# Reshaping a nanobody against a bacterial DUF985 protein

The surface this nanobody covers on its target, a bacterial DUF985 domain-containing protein, combines a proline-bearing stretch near the N-terminus with a loop and strand rich in phenylalanine and acidic residues.

Target: MMQDLIRQLDLRPHPEGGHYRETLRLPPGSDGRSRMTAILFLLGPGERSHWHRVDAAELWLWHAGAPLTLAIADEPPLRLGANVTAGERPQALVPADAWQAAWAEQGWALVSCVVAPGFDFAGFELAPPDWQPRG

Starting nanobody: QVQLVESGGGLVQAGGSLRLSCAASGFTNGILAMYWYRQAPGKEREWVAAINADTGSTRYADSVKGRFTISRDNAKNTVYLQMNSLKPEDTAVYYCNVLGLDEEGKYELYWGQGTQVTVSA

Co-folded model of the target and the binder:
């Protein structure tokens, strides 16, 4: 199932974990940085988006599959998904420079991640494998 | 095998300059980004600067903007940190960090051993 999704959506591995494809990159503004980027992002069962932070705000938008747990440091974890009446959110914003992680415990999850101003690996920080935020 | 070899650290008076180098070898499947971090005694390691290996775009911590410049020599797989107008607060061990692909195509973080920079008043 998941390998078929990776192939059909033309996804590739992401440094944080999971698989992705960039679907949007708006032209740069006056500062030379893209104004916005978007990716499709797929996490499989037992996969994690490891702790990372980005120098821009990142909006997660849930599309399909199982609920996705999104952790933002210093906050209680969020559940992304379709079941709003059970407290799942269809989308969530991670502020710039906030540590974040995600995992799909009940099955694969497909989301979009929108970053504004646009994503650049020069603004990406991946934590060491055993690192966790305090508190 | 991957190796990161840092050099260029040393003792310098405030207001002086140093240029750090990090020679990267063994990255057969490519490098995505290169970074400099530093760690002062008794403090957590902090990010200093980054360069995107494909586009050359750069980022800097606020504490070093305008004083430090990160650059890359693609032909030598070497990243540099030019540090000008050094302050005693810049005293730290400086680490090279590379986000690259292992032989299976999986992203990994690689760290150098660090080079000491000491800025005297």
């Amino acid at each position: 199932m998941m390998q078929d999704l990776i192939r059909q959506l033309d996804l590739r591995p992401h440094p944080e974990g999971g698989h992705y494809r960039e679907t949007l990159r708006l032209p740069p503004g006056s500062d030379g940085r893209s104004r916005m980027t978007a990716i499709l992002f797929l996490l499989g069962p037992g996969e994690r988006s490891h702790w990372h932070r980005v120098d821009a705000a990142e909006l997660w938008l849930w599309h399909a599959g199982a609920p996705l747990t999104l952790a933002i440091a210093d906050e209680p974890p969020l559940r992304l998904g379709a079941n709003v009446t059970a407290g799942e959110r269809p989308q969530a914003l991670v502020p710039a420079d906030a540590w974040q992680a995600a995992w799909a415990e009940q099955g694969w999850a497909l989301v979009s991640c929108v970053v504004a101003p646009g994503f650049d690996f020069a603004g990406f920080e991946l934590a060491p494998p055993d690192w966790q935020p305090r508190g | 095998q991957v190796q990161l070899v840092e050099s260029g650290g040393g003792l310098v008076q405030a207001g002086g300059s140093l240029r750090l180098s990090c020679a990267a070898s063994g990255f057969t499947n490519g490098i995505l980004a290169m970074y400099w971090y530093r760690q002062a005694p008794g403090k957590e390691r902090e990010w200093v600067a980054a360069i995107n290996a494909d586009t050359g775009s750069t980022r800097y911590a606020d504490s070093v903007k305008g004083r430090f410049t990160i650059s890359r020599d693609n032909a030598k797989n070497t990243v540099y940190l030019q540090m000008n107008s050094l302050k005693p607060e810049d005293t730290a061990v400086y680490y090279c960090n590379v986000l690259g692909l292992d032989e299976e195509g999986k992203y990994e973080l690689y760290w150098g051993q660090g080079t000491q920079v000491t800025v005297s008043a």

All structures and binding effects here, however believable, are computed rather than measured. Numbering runs sequentially along each chain, without an antibody scheme. Each step changes the nanobody and is compared with the baseline, the best design so far.

## Step 1: Leu99 to Ser, Tyr107 to Phe, Leu109 to Phe

Q: What follows from these CDR3 changes?

A: The modelled interface deteriorates sharply, leaving no reliable pose. Originally, Leu99 rests against target Pro15, Phe121 and Phe124, Tyr107 against target Pro13, His14 and Pro15, and Leu109 against target Leu126. Small, polar serine may cover that greasy surface poorly, though no change is isolated.

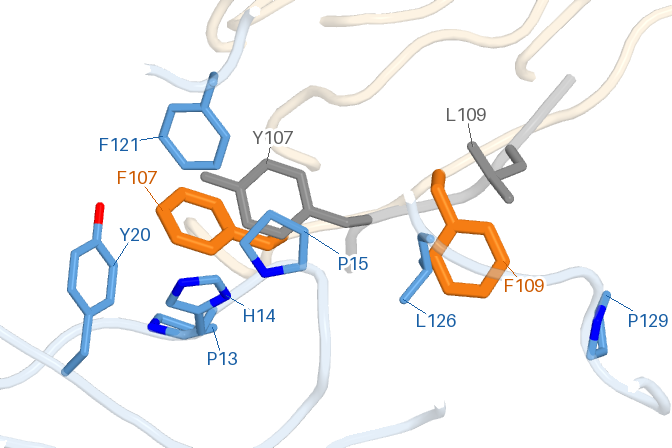
Tyr107 to Phe and Leu109 to Phe near target Pro15 and Leu126, with old side chains gray, new ones orange and target residues blue. Here and below, any dashes link polar atoms that lie close in one sampled model; some don't hold up in repeat predictions, and the text doesn't count them.

## Step 2: Tyr35 to Ile, Tyr107 to Gly

Q: What happens when CDR1 and CDR3 each lose a tyrosine?

A: The modelled interface improves, and both changes enter the baseline. Ile35 gives up tyrosine's hydrogen bonds to the backbone of target Phe121 and Phe124. Gly107 trades ring packing for a backbone-to-backbone hydrogen bond with target Pro15, perhaps because glycine allows a closer approach. Leu101 replaces Leu99 against that proline, and Leu109 reaches target Pro128.

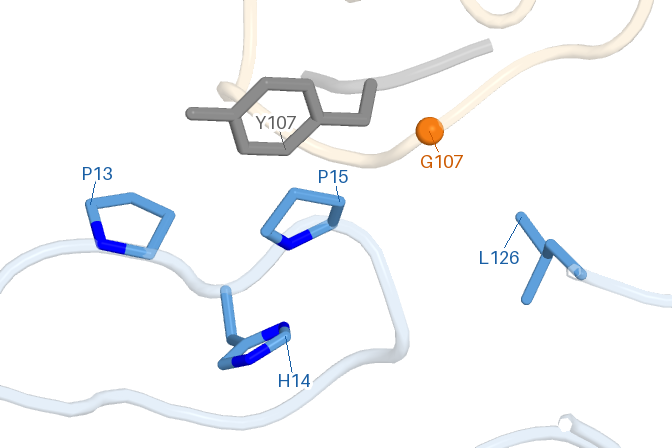
Tyr107 to Gly beside target Pro13, His14 and Pro15.

## Step 3: Thr55 to Leu, Ser57 to Asn, Leu99 to Met

Q: How do these CDR2 and CDR3 replacements fare?

A: The modelled interface deteriorates. Position 55 still only grazes target Asp120, while Asn57 keeps serine's hydrogen bond to it and adds packing. Met99 retains target Phe124 but loses Leu126, one possible cost.

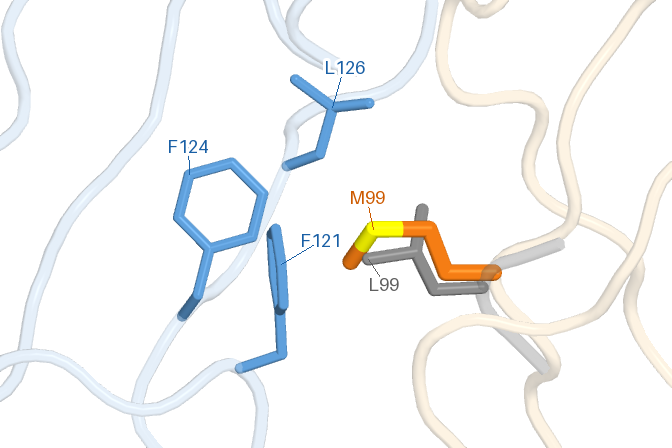
Leu99 to Met with target Phe121, Phe124 and Leu126.

## Step 4: Thr55 to Gln, Gly107 to Asn

Q: What do amides do in CDR2 and CDR3?

A: They bring a large deterioration in the modelled interface. Gln55 remains peripheral, and Asn107 still hydrogen-bonds to target Pro15's backbone. Despite gains elsewhere, Asn52 loses its bond to target Asp120 and Leu109 leaves target Pro128, suggesting a shifted fit.

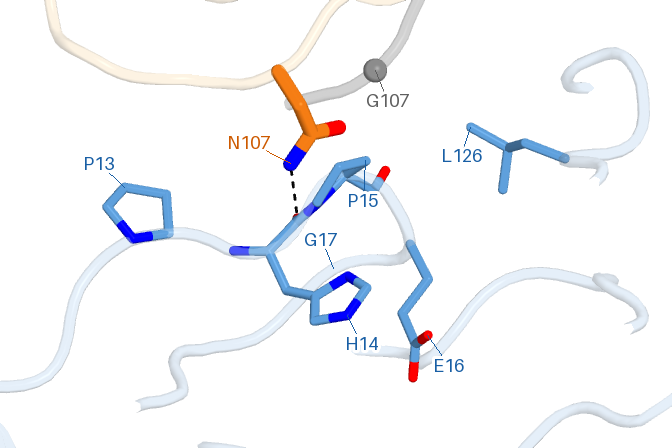
Gly107 to Asn beside target His14, Pro15 and Glu16.

## Step 5: Arg59 to Leu, Gly105 to Asn

Q: What comes of a leucine in CDR2 and an asparagine in CDR3?

A: The modelled interface deteriorates greatly, with no dependable placement. Gly105 only skims the target, whereas Arg59 lies against target Arg33 and Ala122 and forms a salt bridge with target Asp55. Leucine cannot supply that bridge, a plausible cause.

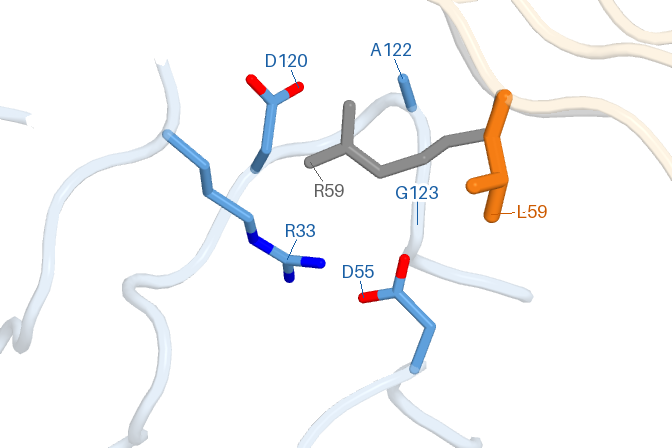
Arg59 to Leu, overlaid on the baseline pose, near target Arg33, Asp55 and Asp120.

## Step 6: Ala50 to Ile, Leu101 to Glu, Leu109 to Ile

Q: How are two isoleucines and an acid received?

A: The modelled interface deteriorates severely, and the pose becomes uncertain. In the baseline, Ala50 meets target Ala122, Leu101 target Pro15, and Leu109 target Leu126 and Pro128. Crowding or a charge against proline could be responsible.

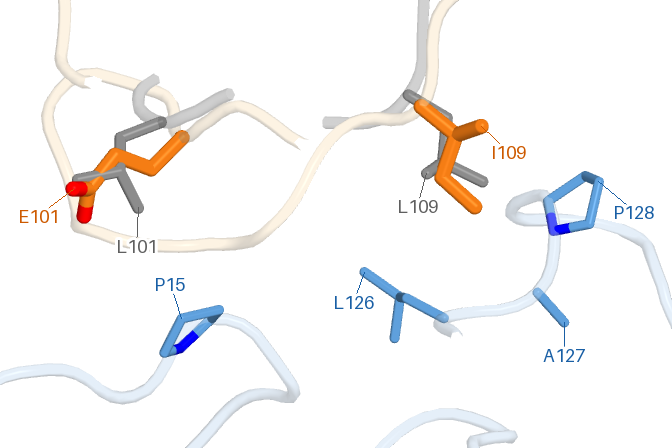
Leu109 to Ile and Leu101 to Glu near target Pro15, Leu126 and Pro128.

## Step 7: Asn52 to Lys, Leu101 to Glu

Q: What does adding opposite charges to CDR2 and CDR3 do?

A: The modelled interface deteriorates steeply, without a credible pose. Lysine might seem a natural partner for target Asp120, but may be too long for the space where Asn52 bonds to it. Glu101 is equally suspect.

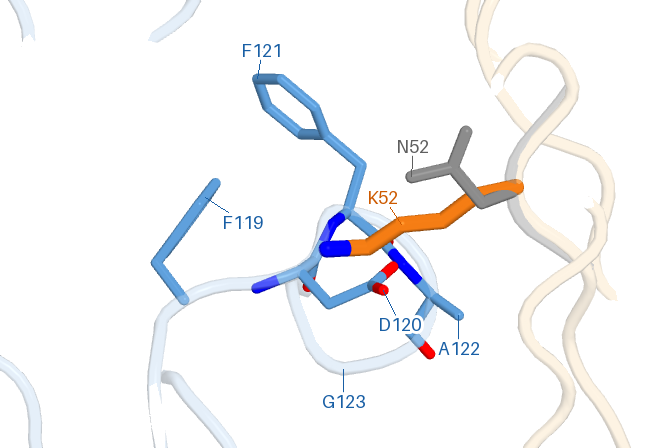
Asn52 to Lys, overlaid on the baseline pose, near target Asp120 and Phe121.

## Step 8: Leu109 to Tyr

Q: What does a tyrosine late in CDR3 contribute?

A: The modelled interface holds level, so the baseline stays. Tyr109 keeps the packing on target Leu126 and adds a hydrogen bond to its backbone. Losing target Pro128, and framework Tyr37's bond to target Glu125, may cancel the gain.

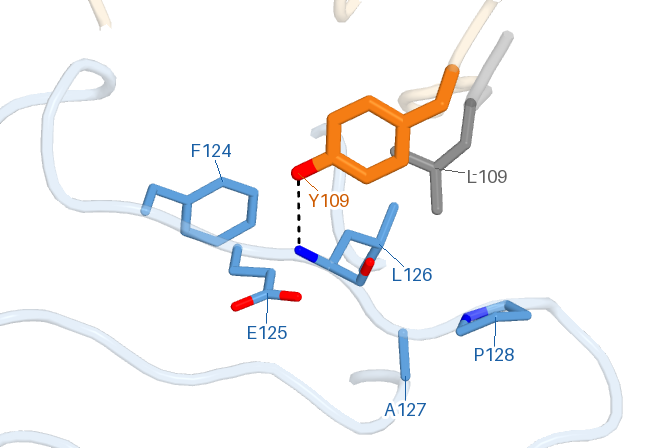
Leu109 to Tyr with target Glu125, Leu126 and Pro128.

## Step 9: Leu32 to Trp, Ala33 to Val

Q: How does extra bulk in CDR1 fare?

A: The modelled interface deteriorates. Both positions still touch target Phe121, and Trp32 keeps target Pro15, where Leu99 takes over from Leu101. These similar contacts do not explain the decline.

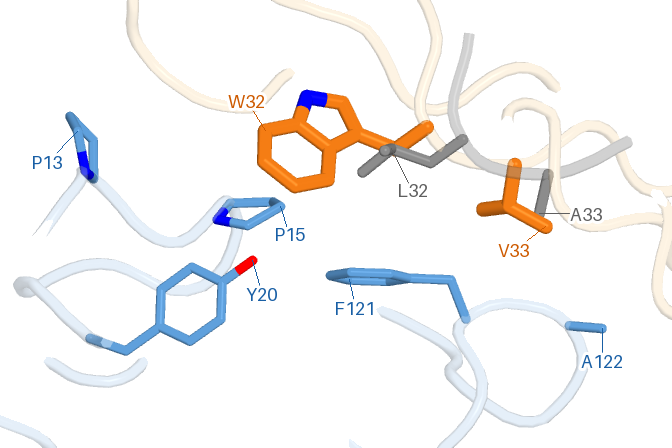
Leu32 to Trp and Ala33 to Val near target Pro15 and Phe121.

## Step 10: Leu101 to Gln

Q: What happens when this CDR3 position turns polar but stays neutral?

A: The modelled interface improves, and Gln101 joins the baseline. Leucine packs against target Pro15, while glutamine merely brushes it and target Pro13. Contacts offer no clear reason, though an amide may suit a partly exposed edge.

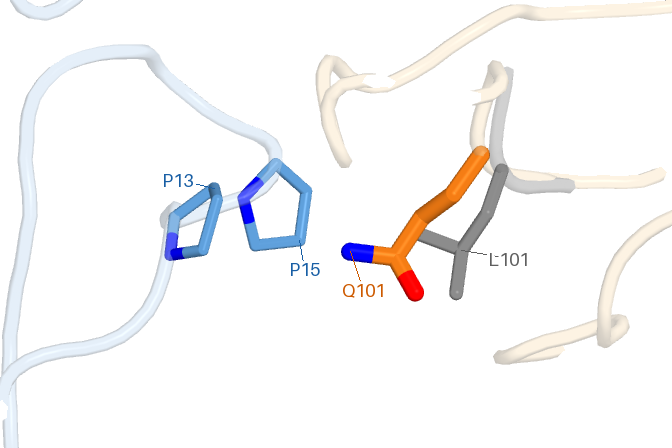
Leu101 to Gln beside target Pro13 and Pro15.

## Step 11: Thr58 to Ser, Gly105 to Lys, Gly107 to Tyr

Q: What follows a trim in CDR2 and two enlargements in CDR3?

A: The modelled interface deteriorates. Ser58, like threonine, hardly meets target Ala122, and Lys105 finds no lasting partner. Tyr107 packs against target His14 and Pro15 but forfeits glycine's backbone bond, which may matter more.

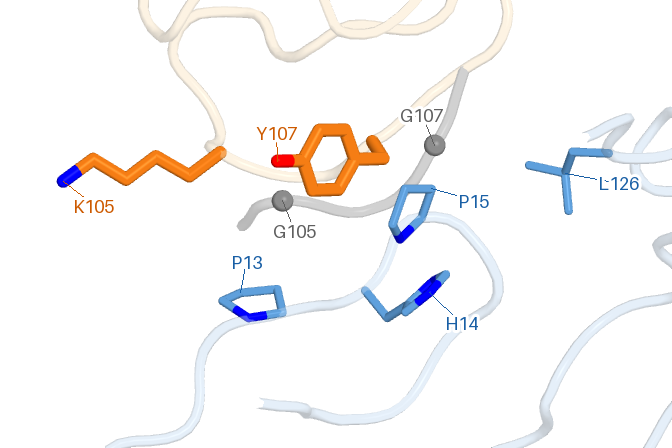
Gly107 to Tyr and Gly105 to Lys near target Pro13, His14 and Pro15.

## Step 12: Lys106 to Glu

Q: What does reversing a CDR3 charge do?

A: The modelled interface is essentially unchanged, and the baseline keeps lysine. Lys106 skims target His14 and Pro15, whereas Glu106 hydrogen-bonds to target His50. An exposed bond may gain little over bonding with water.

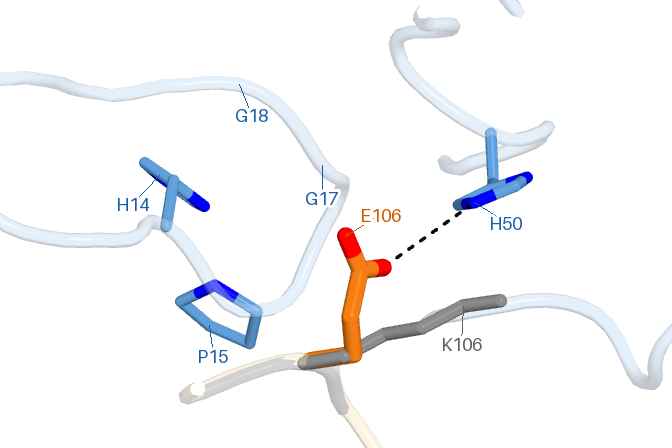
Lys106 to Glu with target His14, Pro15 and His50.

## Step 13: Asn52 to Trp

Q: How does a large ring fare in CDR2?

A: This change alone makes the modelled interface deteriorate drastically, leaving no trustworthy pose. Tryptophan replaces the compact amide bonded to target Asp120 and probably crowds that loop.

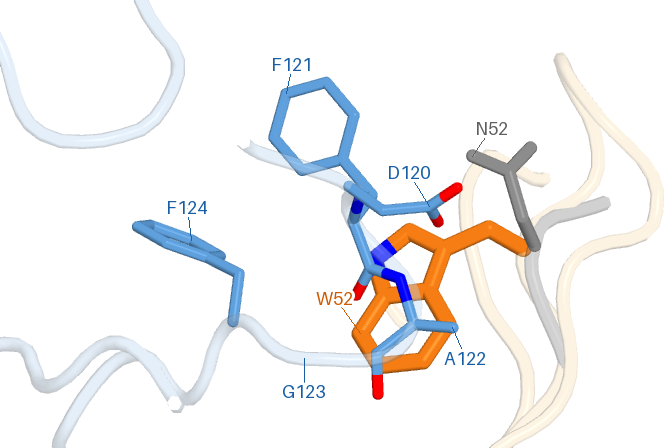
Asn52 to Trp, overlaid on the baseline pose, near target Asp120, Phe121 and Ala122.

## Step 14: Leu32 to Glu, Lys106 to Glu

Q: What comes of acids in both CDR1 and CDR3?

A: The modelled interface deteriorates markedly. Glu32 keeps target Phe121 but loses Pro15, and Glu106 makes no stable contact. Since Glu106 alone makes little difference, the likely cause is Glu32's charge against a nonpolar patch.

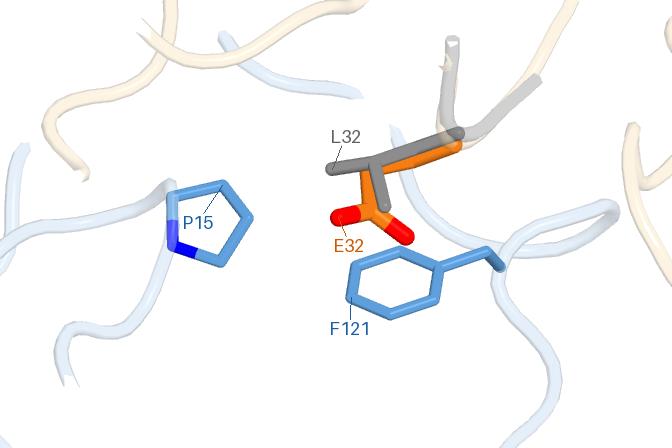
Leu32 to Glu beside target Pro15 and Phe121.

## Step 15: Asn52 to Asp, Glu108 to Lys, Leu109 to Tyr

Q: How do two charge changes combine with a tyrosine?

A: The modelled interface improves, and the baseline takes all three. Asp52 trades asparagine's bond with target Asp120 for one to target Phe121's backbone. It sits close to Asp120's like charge, perhaps tolerable because Arg59 now forms a salt bridge with that target acid.

Position 108 remains without a steady partner. Tyr109 bonds to target Leu126's backbone and Gln101 to target Pro13's, while Tyr37 loses its bond to target Glu125. No single change can claim the credit.

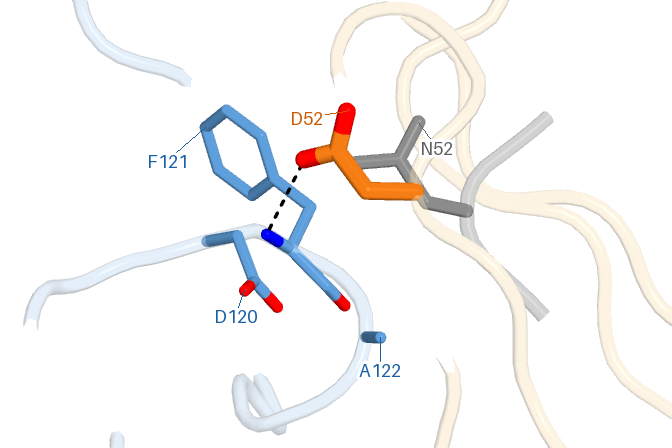
Asn52 to Asp with target Asp120, Phe121 and Ala122.

## Step 16: Ser57 to Gly, Tyr109 to Ala

Q: What happens when CDR2 and CDR3 each shed a hydroxyl-bearing side chain?

A: The modelled interface deteriorates. Gly57 loses the hydrogen bond to target Asp120, and Ala109 no longer holds target Leu126. A new bond from Thr55 to target Asp120 apparently cannot compensate.

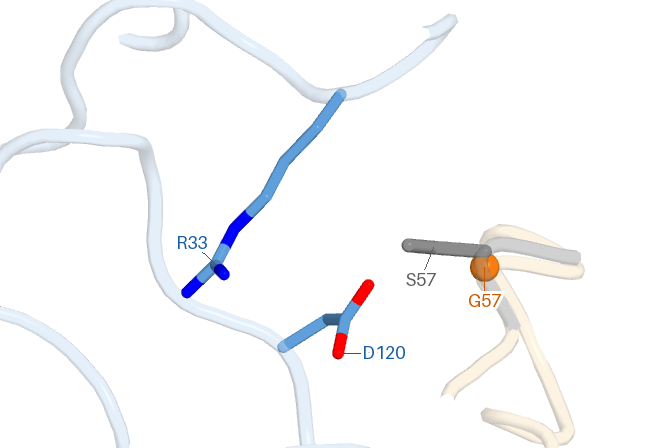
Ser57 to Gly near target Arg33 and Asp120.

## Step 17: Leu32 to Val, Arg59 to Glu, Gly107 to Leu

Q: What results from one change in each CDR?

A: The modelled interface deteriorates heavily, and no convincing pose emerges. Glu59 puts negative charge where arginine pairs with target Asp55 and Asp120. Val32 may also fall short of target Pro15, and Leu107 may disturb the backbone bond there.

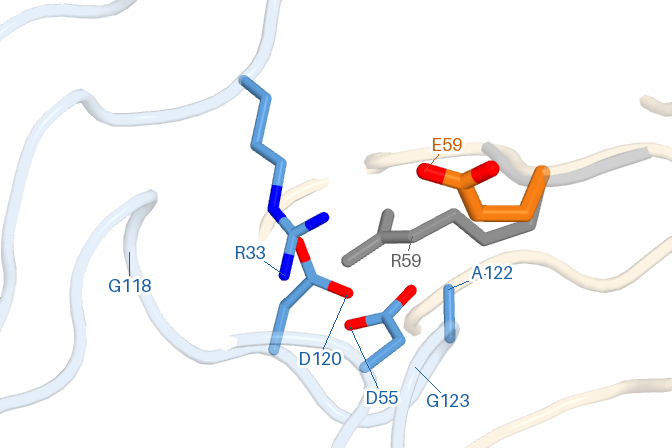
Arg59 to Glu, overlaid on the baseline pose, near target Arg33, Asp55 and Asp120.

## The resulting design

The best design is that of step 15, carrying Ile35, Asp52, Gln101, Gly107, Lys108 and Tyr109. Its confidently modelled interface improves greatly on the start.

Final nanobody: QVQLVESGGGLVQAGGSLRLSCAASGFTNGILAMIWYRQAPGKEREWVAAIDADTGSTRYADSVKGRFTISRDNAKNTVYLQMNSLKPEDTAVYYCNVLGQDEEGKGKYYWGQGTQVTVSA

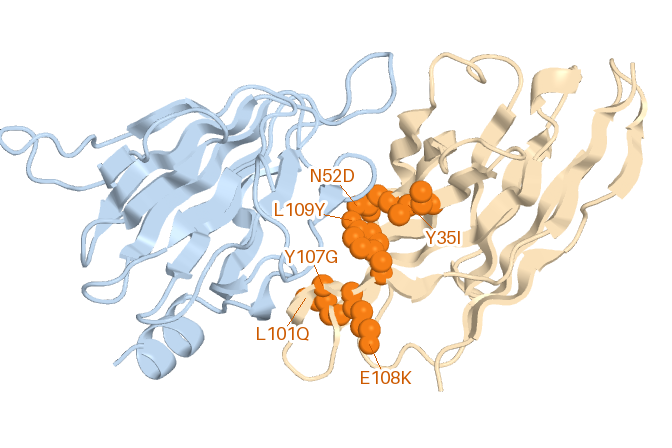
The final complex, with the target pale blue, the nanobody pale orange and changed side chains as orange spheres.

## What this target wants

The predictions favor modest nonpolar side chains over target Pro15, Phe121, Ala122 and Phe124, supplied by nanobody Leu32, Ala33, Ala50 and Leu99. Around target Asp55 and Asp120, they favor nanobody Arg59, Ser57 and a compact polar residue at 52. In CDR3, they favor Gln101 and Gly107 along the backbone of target Pro13 and Pro15, with leucine or tyrosine at 109 covering target Leu126.

The clearest things to avoid are tryptophan at nanobody position 52 and an acid at 32. Replacing Arg59 or Gly107, or placing glutamate at 101, also accompanies poorer predictions, though always alongside other changes.